# Fitting a nanobody to a bacterial AMP-binding enzyme

This site on a bacterial AMP-binding enzyme posed a problem of mixed chemistry. Greasy side chains lay beside an acidic loop and exposed backbone groups, so a binder had to cover the nonpolar surface without stranding polar atoms away from water.

Target sequence: GPFDVESALIEHPAVIEAAVIGKPDPERTELVKAFVVLQPQFRADAALAEELKQHVRKRLSAHAYPREVEFVDELPKTPSGKIQRFLLRNQEIAKAQAGVN

Starting nanobody: QVQLQESGGGLVQPGGSLRLSCAASGLPFSYLVMGWFRQAPGKEREFVAMISSSGDRTDYADSVKGRFTISRDNGKNTVYLQMDSLKPEDTAVYYCAAEYILTINWRPPSSYVSWGQGTQVTVSS

In silico complex, binder last:
């Protein structure tokens, strides 16, 4: 599940924190997307995104890794520090709708 | 859905001041990362300022640093842009924008998912 993917991502030395969501996919399955906050010495680029995907794939299985990785500066949190994953989903939905317009 | 409405634009002389407001509704304001952008005729929409949801982080375009101040009032669900020492080159339509997460690259307009309708600021004698 998403918790297992998040745990695998956090094991990587580049990752400070991670949040994983399922976003709607045209093939009627959810696509796993990870949002990752990086340690400052690491560069947020496509090579690192692919490395993180392969890290999770090796740790969990060939079918249990994020298809998308987005690097972010901060994750949305409640005042108590709980990551608000519904906001991540809402932003993905809004981006998809804006792209259609 | 987040809805945004700007106000406070107008005509001002060079060296003058204006304060823009942007009221947000539809989601708790405390979750929103807020930005201001502007668009002059014939130009692309450009970044002006950003404030994080907590207010701990702000950023400004180099052209406005020291003259513009972004702030937020959670009690009024409003973000402000205080514009001082205005110049003719500040003439533009100013847009309020929101995103739900603080992306690494918060300057491009594509990082923001909700936009207001804009308010005109004209700096001319």
């Amino acid at each position: 599940g998403p918790f297992d993917v998040e745990s695998a991502l956090i094991e990587h030395p580049a990752v400070i924190e991670a949040a994983v969501i399922g976003k709607p996919d045209p093939e009627r399955t959810e696509l796993v997307k990870a949002f990752v906050v990086l340690q400052p010495q690491f560069r947020a680029d496509a090579a690192l995104a692919e490395e993180l995907k392969q890290h999770v794939r090796k740790r969990l299985s060939a079918h249990a890794y994020p298809r998308e990785v987005e690097f972010v500066d901060e994750l949305p949190k409640t005042p108590s520090g709980k990551i608000q994953r519904f906001l991540l989903r809402n932003q993905e939905i809004a981006k998809a709708q804006a792209g259609v317009n | 859905q987040v809805q945004l409405q700007e106000s406070g634009g107008g005509l001002v002389q060079p060296g003058g001041s204006l304060r823009l407001s942007c009221a947000a509704s539809g989601l708790p304001f405390s979750y929103l990362v807020m930005g201001w952008f502007r668009q002059a005729p014939g130009k692309e929409r450009e970044f002006v300022a950003m404030i994080s949801s907590s207010g701990d982080r702000t950023d400004y375009a180099d052209s406005v640093k020291g003259r513009f101040t972004i702030s937020r009032d959670n009690g009024k669900n409003t973000v402000y842009l205080q514009m001082d020492s205005l110049k003719p080159e500040d003439t533009a339509v100013y847009y309020c924008a929101a995103e739900y997460i603080l992306t690494i690259n918060w300057r491009p307009p594509s990082s923001y998912v909700s936009w207001g309708q804009g308010t005109q600021v004209t700096v001319s004698s």

The binding effects described here, like the structures, were inferred by computation and never observed. Numbering is sequential along each chain rather than following an antibody scheme.

In the starting model, the nanobody's CDR3 reached from the target's Phe71–Val72 strand, past the acidic Asp73 and Glu74, to the helical surface bearing Leu87 and Gln91. All replacements were made in the binder, and each trial was compared with the working design, the best up to that point.

## Trial 1: Y31L and R57Q

With Y31L and R57Q, engagement with the target was predicted to be impaired. The binder's Tyr31 in CDR1 had rested on target Leu87, and its Arg57 in CDR2 had formed salt bridges with Asp73 and Glu74. Glutamine cannot supply that charge, a plausible cost, but the variant had no reliable pose and neither replacement was isolated.

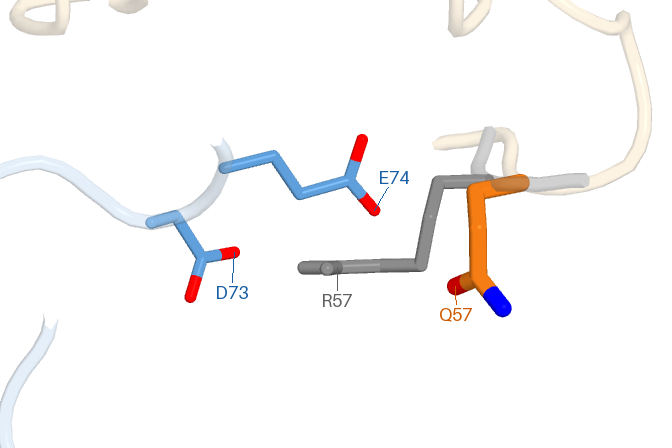
R57Q near target Asp73 and Glu74, overlaid on the earlier design's pose, with the old side chain gray, the new one orange and target residues blue. Here and below, any dashes link polar atoms that lie close in one sampled model; the text goes by what most predictions agree on, which may be fewer bonds.

## Trial 2: I104V

For I104V, the computed verdict was essentially unchanged binding. In CDR3, Ile104 had leaned on the target's Phe71, Val72 and Asp73. The shorter valine kept Phe71 and Val72 and made a backbone hydrogen bond to Phe71, perhaps offsetting the lost packing. The working design kept isoleucine.

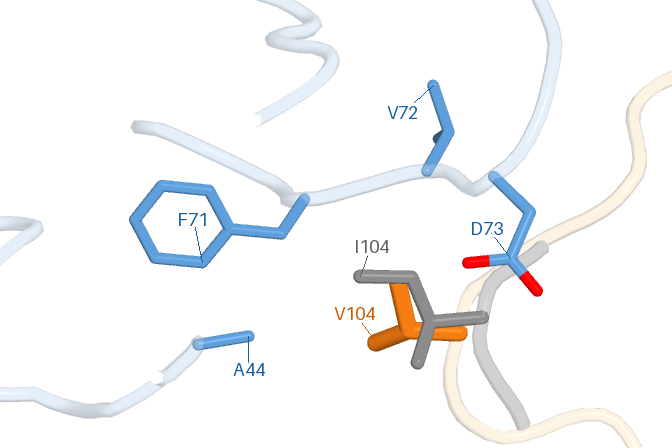
I104V beside target Ala44, Phe71, Val72 and Asp73.

## Trial 3: E99S and I104T

With E99S and I104T adopted, the target was expected to be held far more tightly. The binder's Glu99 in CDR3 had only grazed target Gln91, whereas serine hydrogen-bonded to it. Thr104 stayed against the target's Phe71 and made hydrogen bonds to the Phe71 and Val72 backbone and to Asp73, although binder Leu102 lost its backbone bond to Glu74.

Removing a little-used charge and adding polar partners could both have helped. The pair entered the working design together.

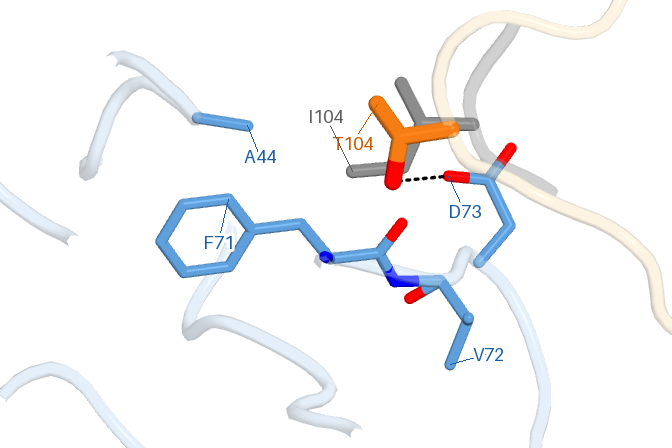
I104T beside target Ala44, Phe71, Val72 and Asp73.

## Trial 4: S53W and Y100F

S53W with Y100F sent predicted binding sharply down. The binder's Ser53 in CDR2 had no lasting target contact, while its Tyr100 in CDR3 had lain against Leu87, Asn90 and Gln91, with a backbone hydrogen bond to Gln91. No dependable pose emerged, so the added bulk and the missing hydroxyl could not be told apart as causes.

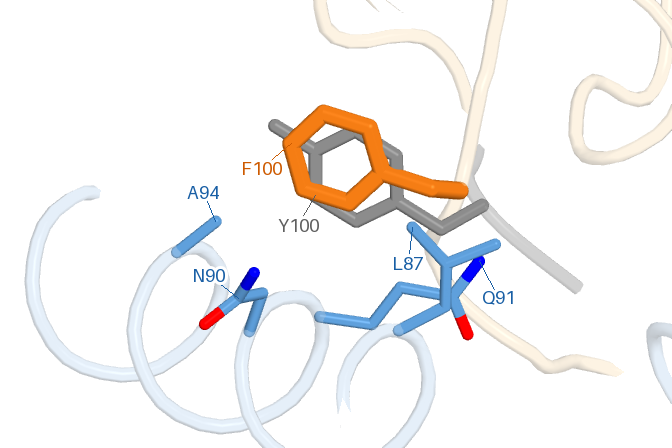
Y100F with target Leu87, Asn90, Gln91 and Ala94.

## Trial 5: Y100F and L102G

Once the binder took on Y100F and L102G, its modelled engagement was severely impaired. Leu102 in CDR3 had covered the target's Asp73 and Glu74 and bonded to the Asp73 backbone. Glycine removes that cover and makes a loop more flexible. That may have mattered, but binder Tyr100 also lost its hydroxyl, and the pose was too uncertain to interpret.

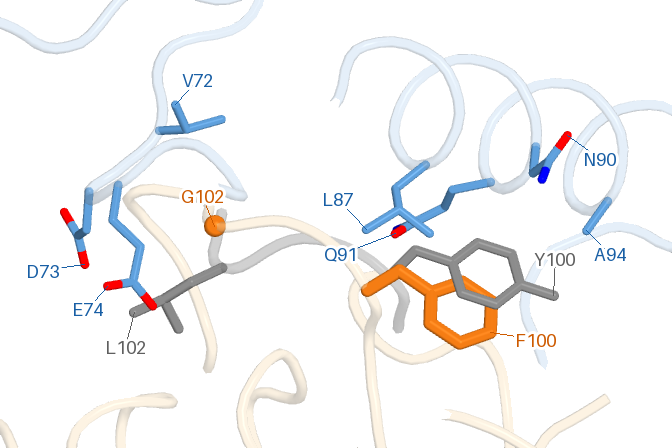
Y100F and L102G with target Val72 to Glu74, Leu87, Asn90 and Gln91.

## Trial 6: S53W

For S53W alone, the prediction was much weaker binding. The binder's serine had no persistent contact to lose, and the variant could not be placed with confidence, so contacts offered no explanation. Tryptophan was nevertheless enough by itself to produce a loss like that in trial 4.

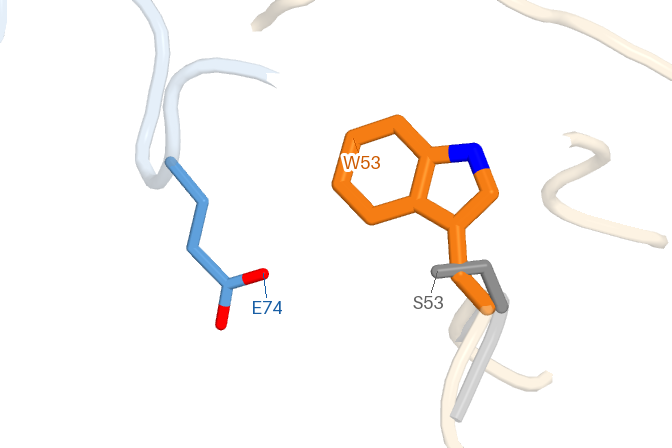
S53W near target Glu74, overlaid on the earlier design's pose.

## Trial 7: Y31F and T104I

With Y31F and T104I in place, the target was expected to be held more weakly. The binder's Tyr31 had hydrogen-bonded to target Gln84 and touched Phe86 and Leu87; phenylalanine merely packed against Gln84 and Leu87. Ile104 exchanged threonine's hydrogen bonds for packing along the target's Phe71 to Asp73. Both positions lost polar contacts, so neither could be singled out.

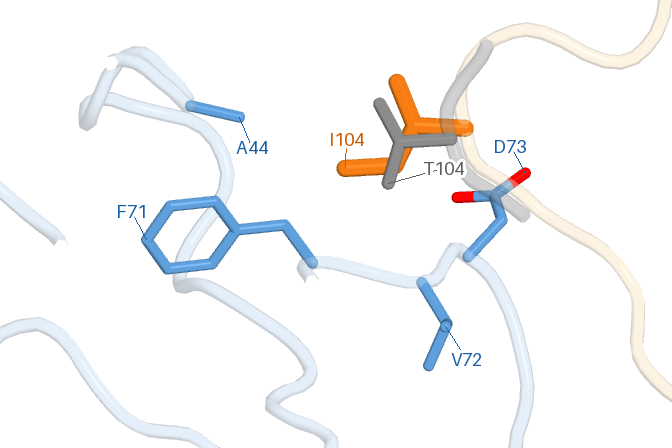
T104I beside target Ala44, Phe71, Val72 and Asp73.

## Trial 8: Y31P and T103S

Y31P with T103S raised predicted binding, and both joined the working design. Pro31 gave up tyrosine's contacts with target Gln84 and Phe86 and sat against Pro76 and Leu87. In CDR3, Thr103 had brushed the target from Glu70 to Asp73, while serine brushed only Asp73.

The binder's Tyr100 shifted toward target Pro76, its Ile101 reached Val72, and its Leu102 regained the Glu74 backbone bond, at the cost of some packing around Asn90 and Gln91. A compact, rigid proline and a smaller residue at 103 may together have let the loops settle better.

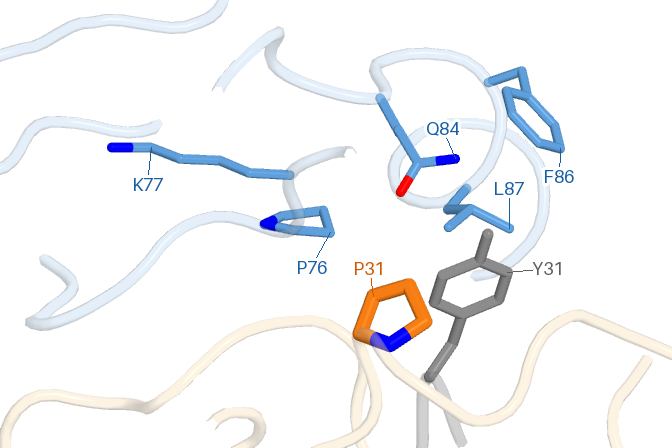
Y31P among target Pro76, Lys77, Gln84, Phe86 and Leu87.

## Trial 9: L102R

With L102R, engagement was predicted to be greatly impaired. Arginine kept leucine's backbone bonds and packing with the target's Asp73 and Glu74, and added a salt bridge to Glu74. The binder's Asp56 also no longer sat close to that like charge, but its Arg57 lost the bridge to Asp73. The new arginine may have competed with the existing one, or cost more to strip of water than its bridge repaid.

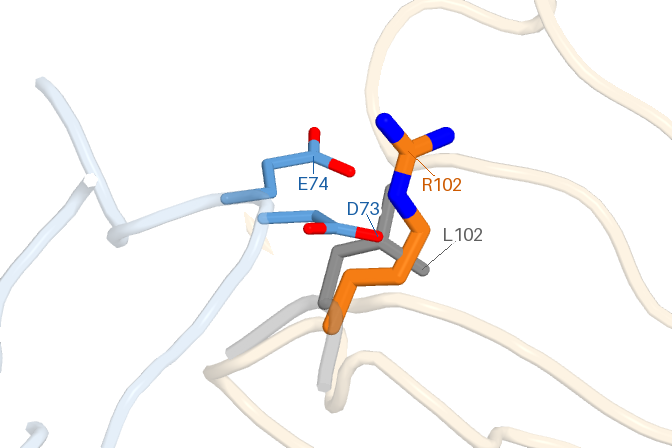
L102R beside target Asp73 and Glu74.

## Trial 10: S53W

On the updated working design, the computed verdict for S53W was much weaker binding. Ser53 had lightly touched target Glu74, and tryptophan found no stable partner. The binder's Pro31 left target Pro76 and Leu87, while its Leu32 moved onto Pro76 and its Ser103 bonded to Glu70. The large ring seemed to act indirectly, by unseating CDR1.

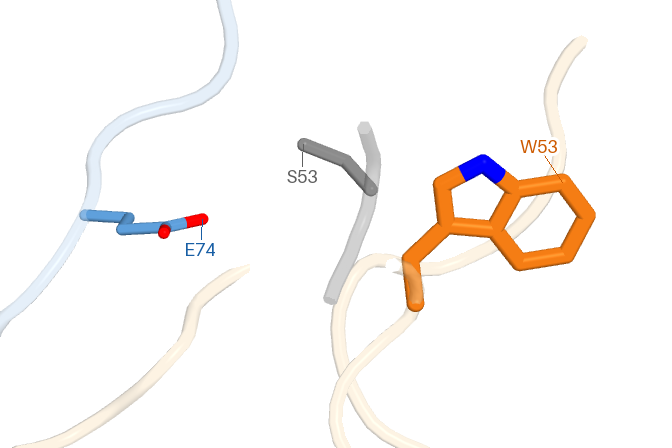
S53W near target Glu74.

## Trial 11: S99A and S103T

After S99A and S103T, the target was expected to be held far more weakly. Alanine, lacking a hydroxyl, lost the hydrogen bond to target Gln91, and Thr103 only skimmed Glu70 and Asp73. The binder's Tyr100 moved from Pro76 toward Asn90 and Gln91, and its Val113 left Lys95. The missing bond was an appealing explanation, but threonine's extra methyl could also have shifted the loop.

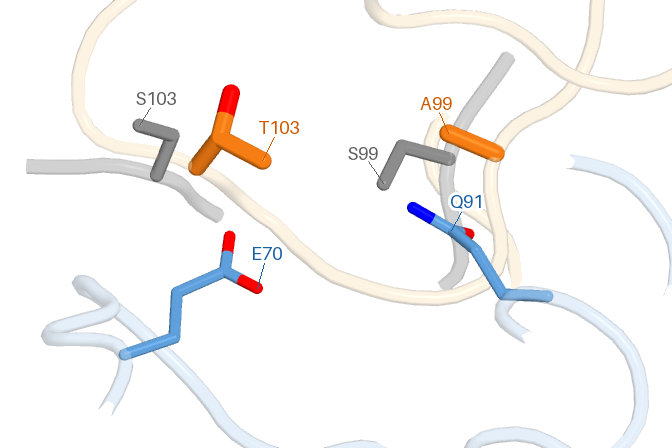
S99A and S103T with target Glu70 and Gln91.

## Trial 12: L27R and L102V

L27R with L102V lowered predicted binding steeply. In CDR1, Leu27 had just reached target Asn90, and arginine made no consistent contact. Val102 lost leucine's backbone bond to target Glu74 and its packing on Asp73, while the binder's Pro31 and Tyr100 both left Pro76. Valine branches next to the backbone and may have fitted the acidic loop poorly, though Arg27 could have shared the blame.

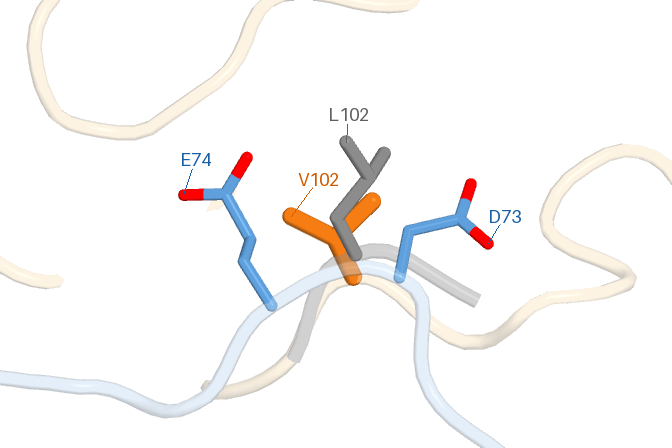
L102V beside target Asp73 and Glu74.

## Trial 13: T104V

When the binder took on T104V, its modelled engagement was enhanced, and valine was carried forward. Threonine had been hydrogen-bonding to the target's Phe71 backbone and Asp73. Valine, nearly the same shape with a methyl in place of the hydroxyl, packed against Ala44, Phe71 and Val72 instead.

This patch apparently valued nonpolar cover above those bonds. Since valine had only matched isoleucine in trial 2, the gain in trial 3 may have owed more to Ser99, although the backgrounds differed.

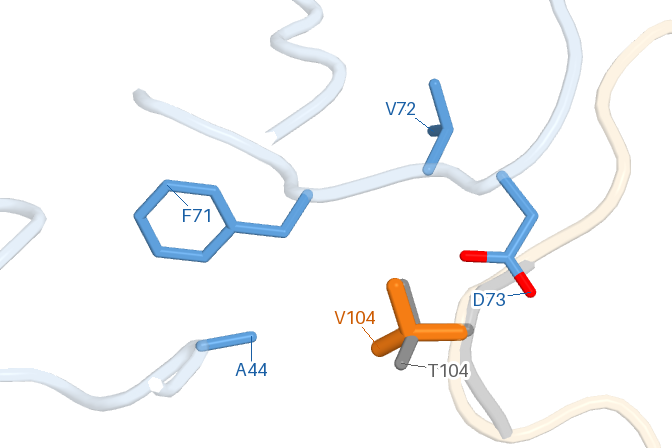
T104V beside target Ala44, Phe71, Val72 and Asp73.

## Trial 14: Y100F and V104I

For Y100F and V104I, the prediction was roughly unchanged binding, and the working design stood. Phe100 kept tyrosine's packing on target Pro76, Leu87 and Gln91 and its backbone bond to Gln91. Ile104 retained Phe71 and Val72 but lost Ala44. Unless the replacements offset each other, the hydroxyl at binder position 100 contributed little.

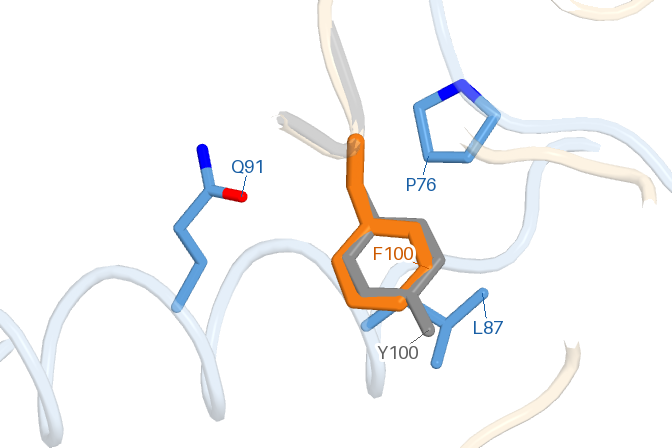
Y100F against target Pro76, Leu87 and Gln91.

## Trial 15: P31Y

With P31Y, the target was expected to be held more weakly. Tyrosine kept proline's contacts with target Pro76 and Leu87 and added Lys77 and Gln84, but the binder's Tyr100 came off Pro76. Broader contact did not compensate, perhaps because the ring crowded its neighbor or CDR1 lost rigidity. This single replacement supported a role for proline in trial 8.

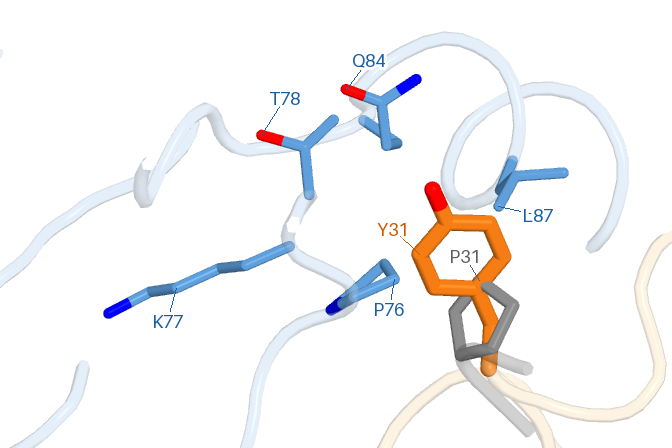
P31Y among target Pro76, Lys77, Thr78, Gln84 and Leu87.

## Trial 16: S53W and Y100F

S53W with Y100F drove predicted binding far down. Trp53 lost serine's slight contact with target Glu74. Phe100 held on to Gln91 but lost Pro76 and Leu87, and CDR1 rearranged, with the binder's Pro31 leaving Pro76 and its Leu32 meeting Glu74 and Leu75. Tryptophan was the likelier cause, given its behavior alone and the tolerance of Phe100 in trial 14.

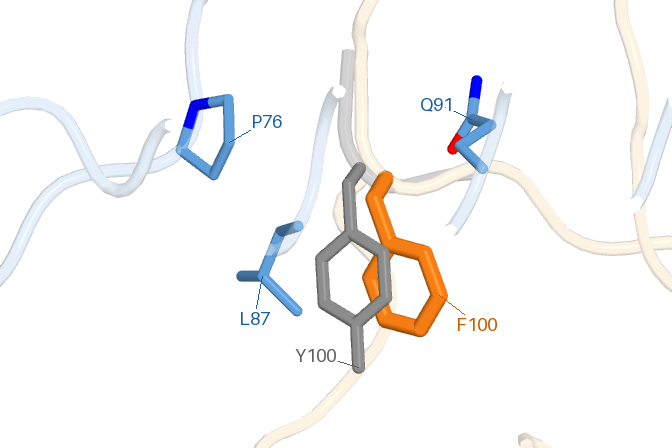
Y100F with target Pro76, Leu87 and Gln91.

## The resulting design

The best design came from trial 13 and differed from the start by Y31P, E99S, T103S and I104V. It was predicted to bind far better than the starting nanobody, with a confidently modelled interface.

Final sequence: QVQLQESGGGLVQPGGSLRLSCAASGLPFSPLVMGWFRQAPGKEREFVAMISSSGDRTDYADSVKGRFTISRDNGKNTVYLQMDSLKPEDTAVYYCAASYILSVNWRPPSSYVSWGQGTQVTVSS

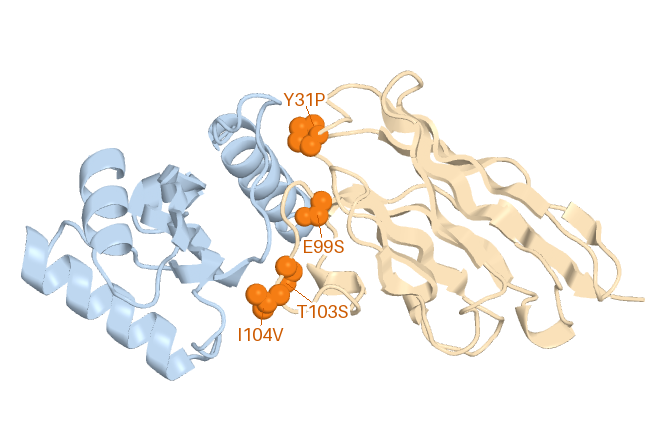
The whole final complex, with the target pale blue, the binder pale orange and side chains that differ from the start as orange spheres.

## What this target wants from a binder

The predictions favored an interface carried mainly by CDR3, with chemistry matched to each patch. On the helical side, that meant a small hydrogen-bonding serine at binder position 99 for target Gln91, and an aromatic ring at 100 over Pro76, Leu87 and Gln91. Proline at binder position 31 suited the neighboring Pro76 and Leu87 surface better than tyrosine.

On the strand side, the models favored a compact nonpolar residue at binder position 104, with valine covering target Ala44, Phe71 and Val72, and isoleucine apparently tolerated. The binder's Ile101, never varied, covered Phe35 and Val72. At the acidic loop, the preferred arrangement had binder Leu102 pairing backbone to backbone with Asp73 and Glu74, and Arg57 supplying the positive charge. Serine at 103 and the need for Arg57 were supported only by paired replacements.

The predictions argued most clearly against tryptophan at binder position 53 and arginine at 102. Glycine or valine at 102 and alanine at 99 were also suspect, though never tested alone. An added salt bridge or a broader contact was no guarantee of better predicted binding when neighboring residues lost their hold.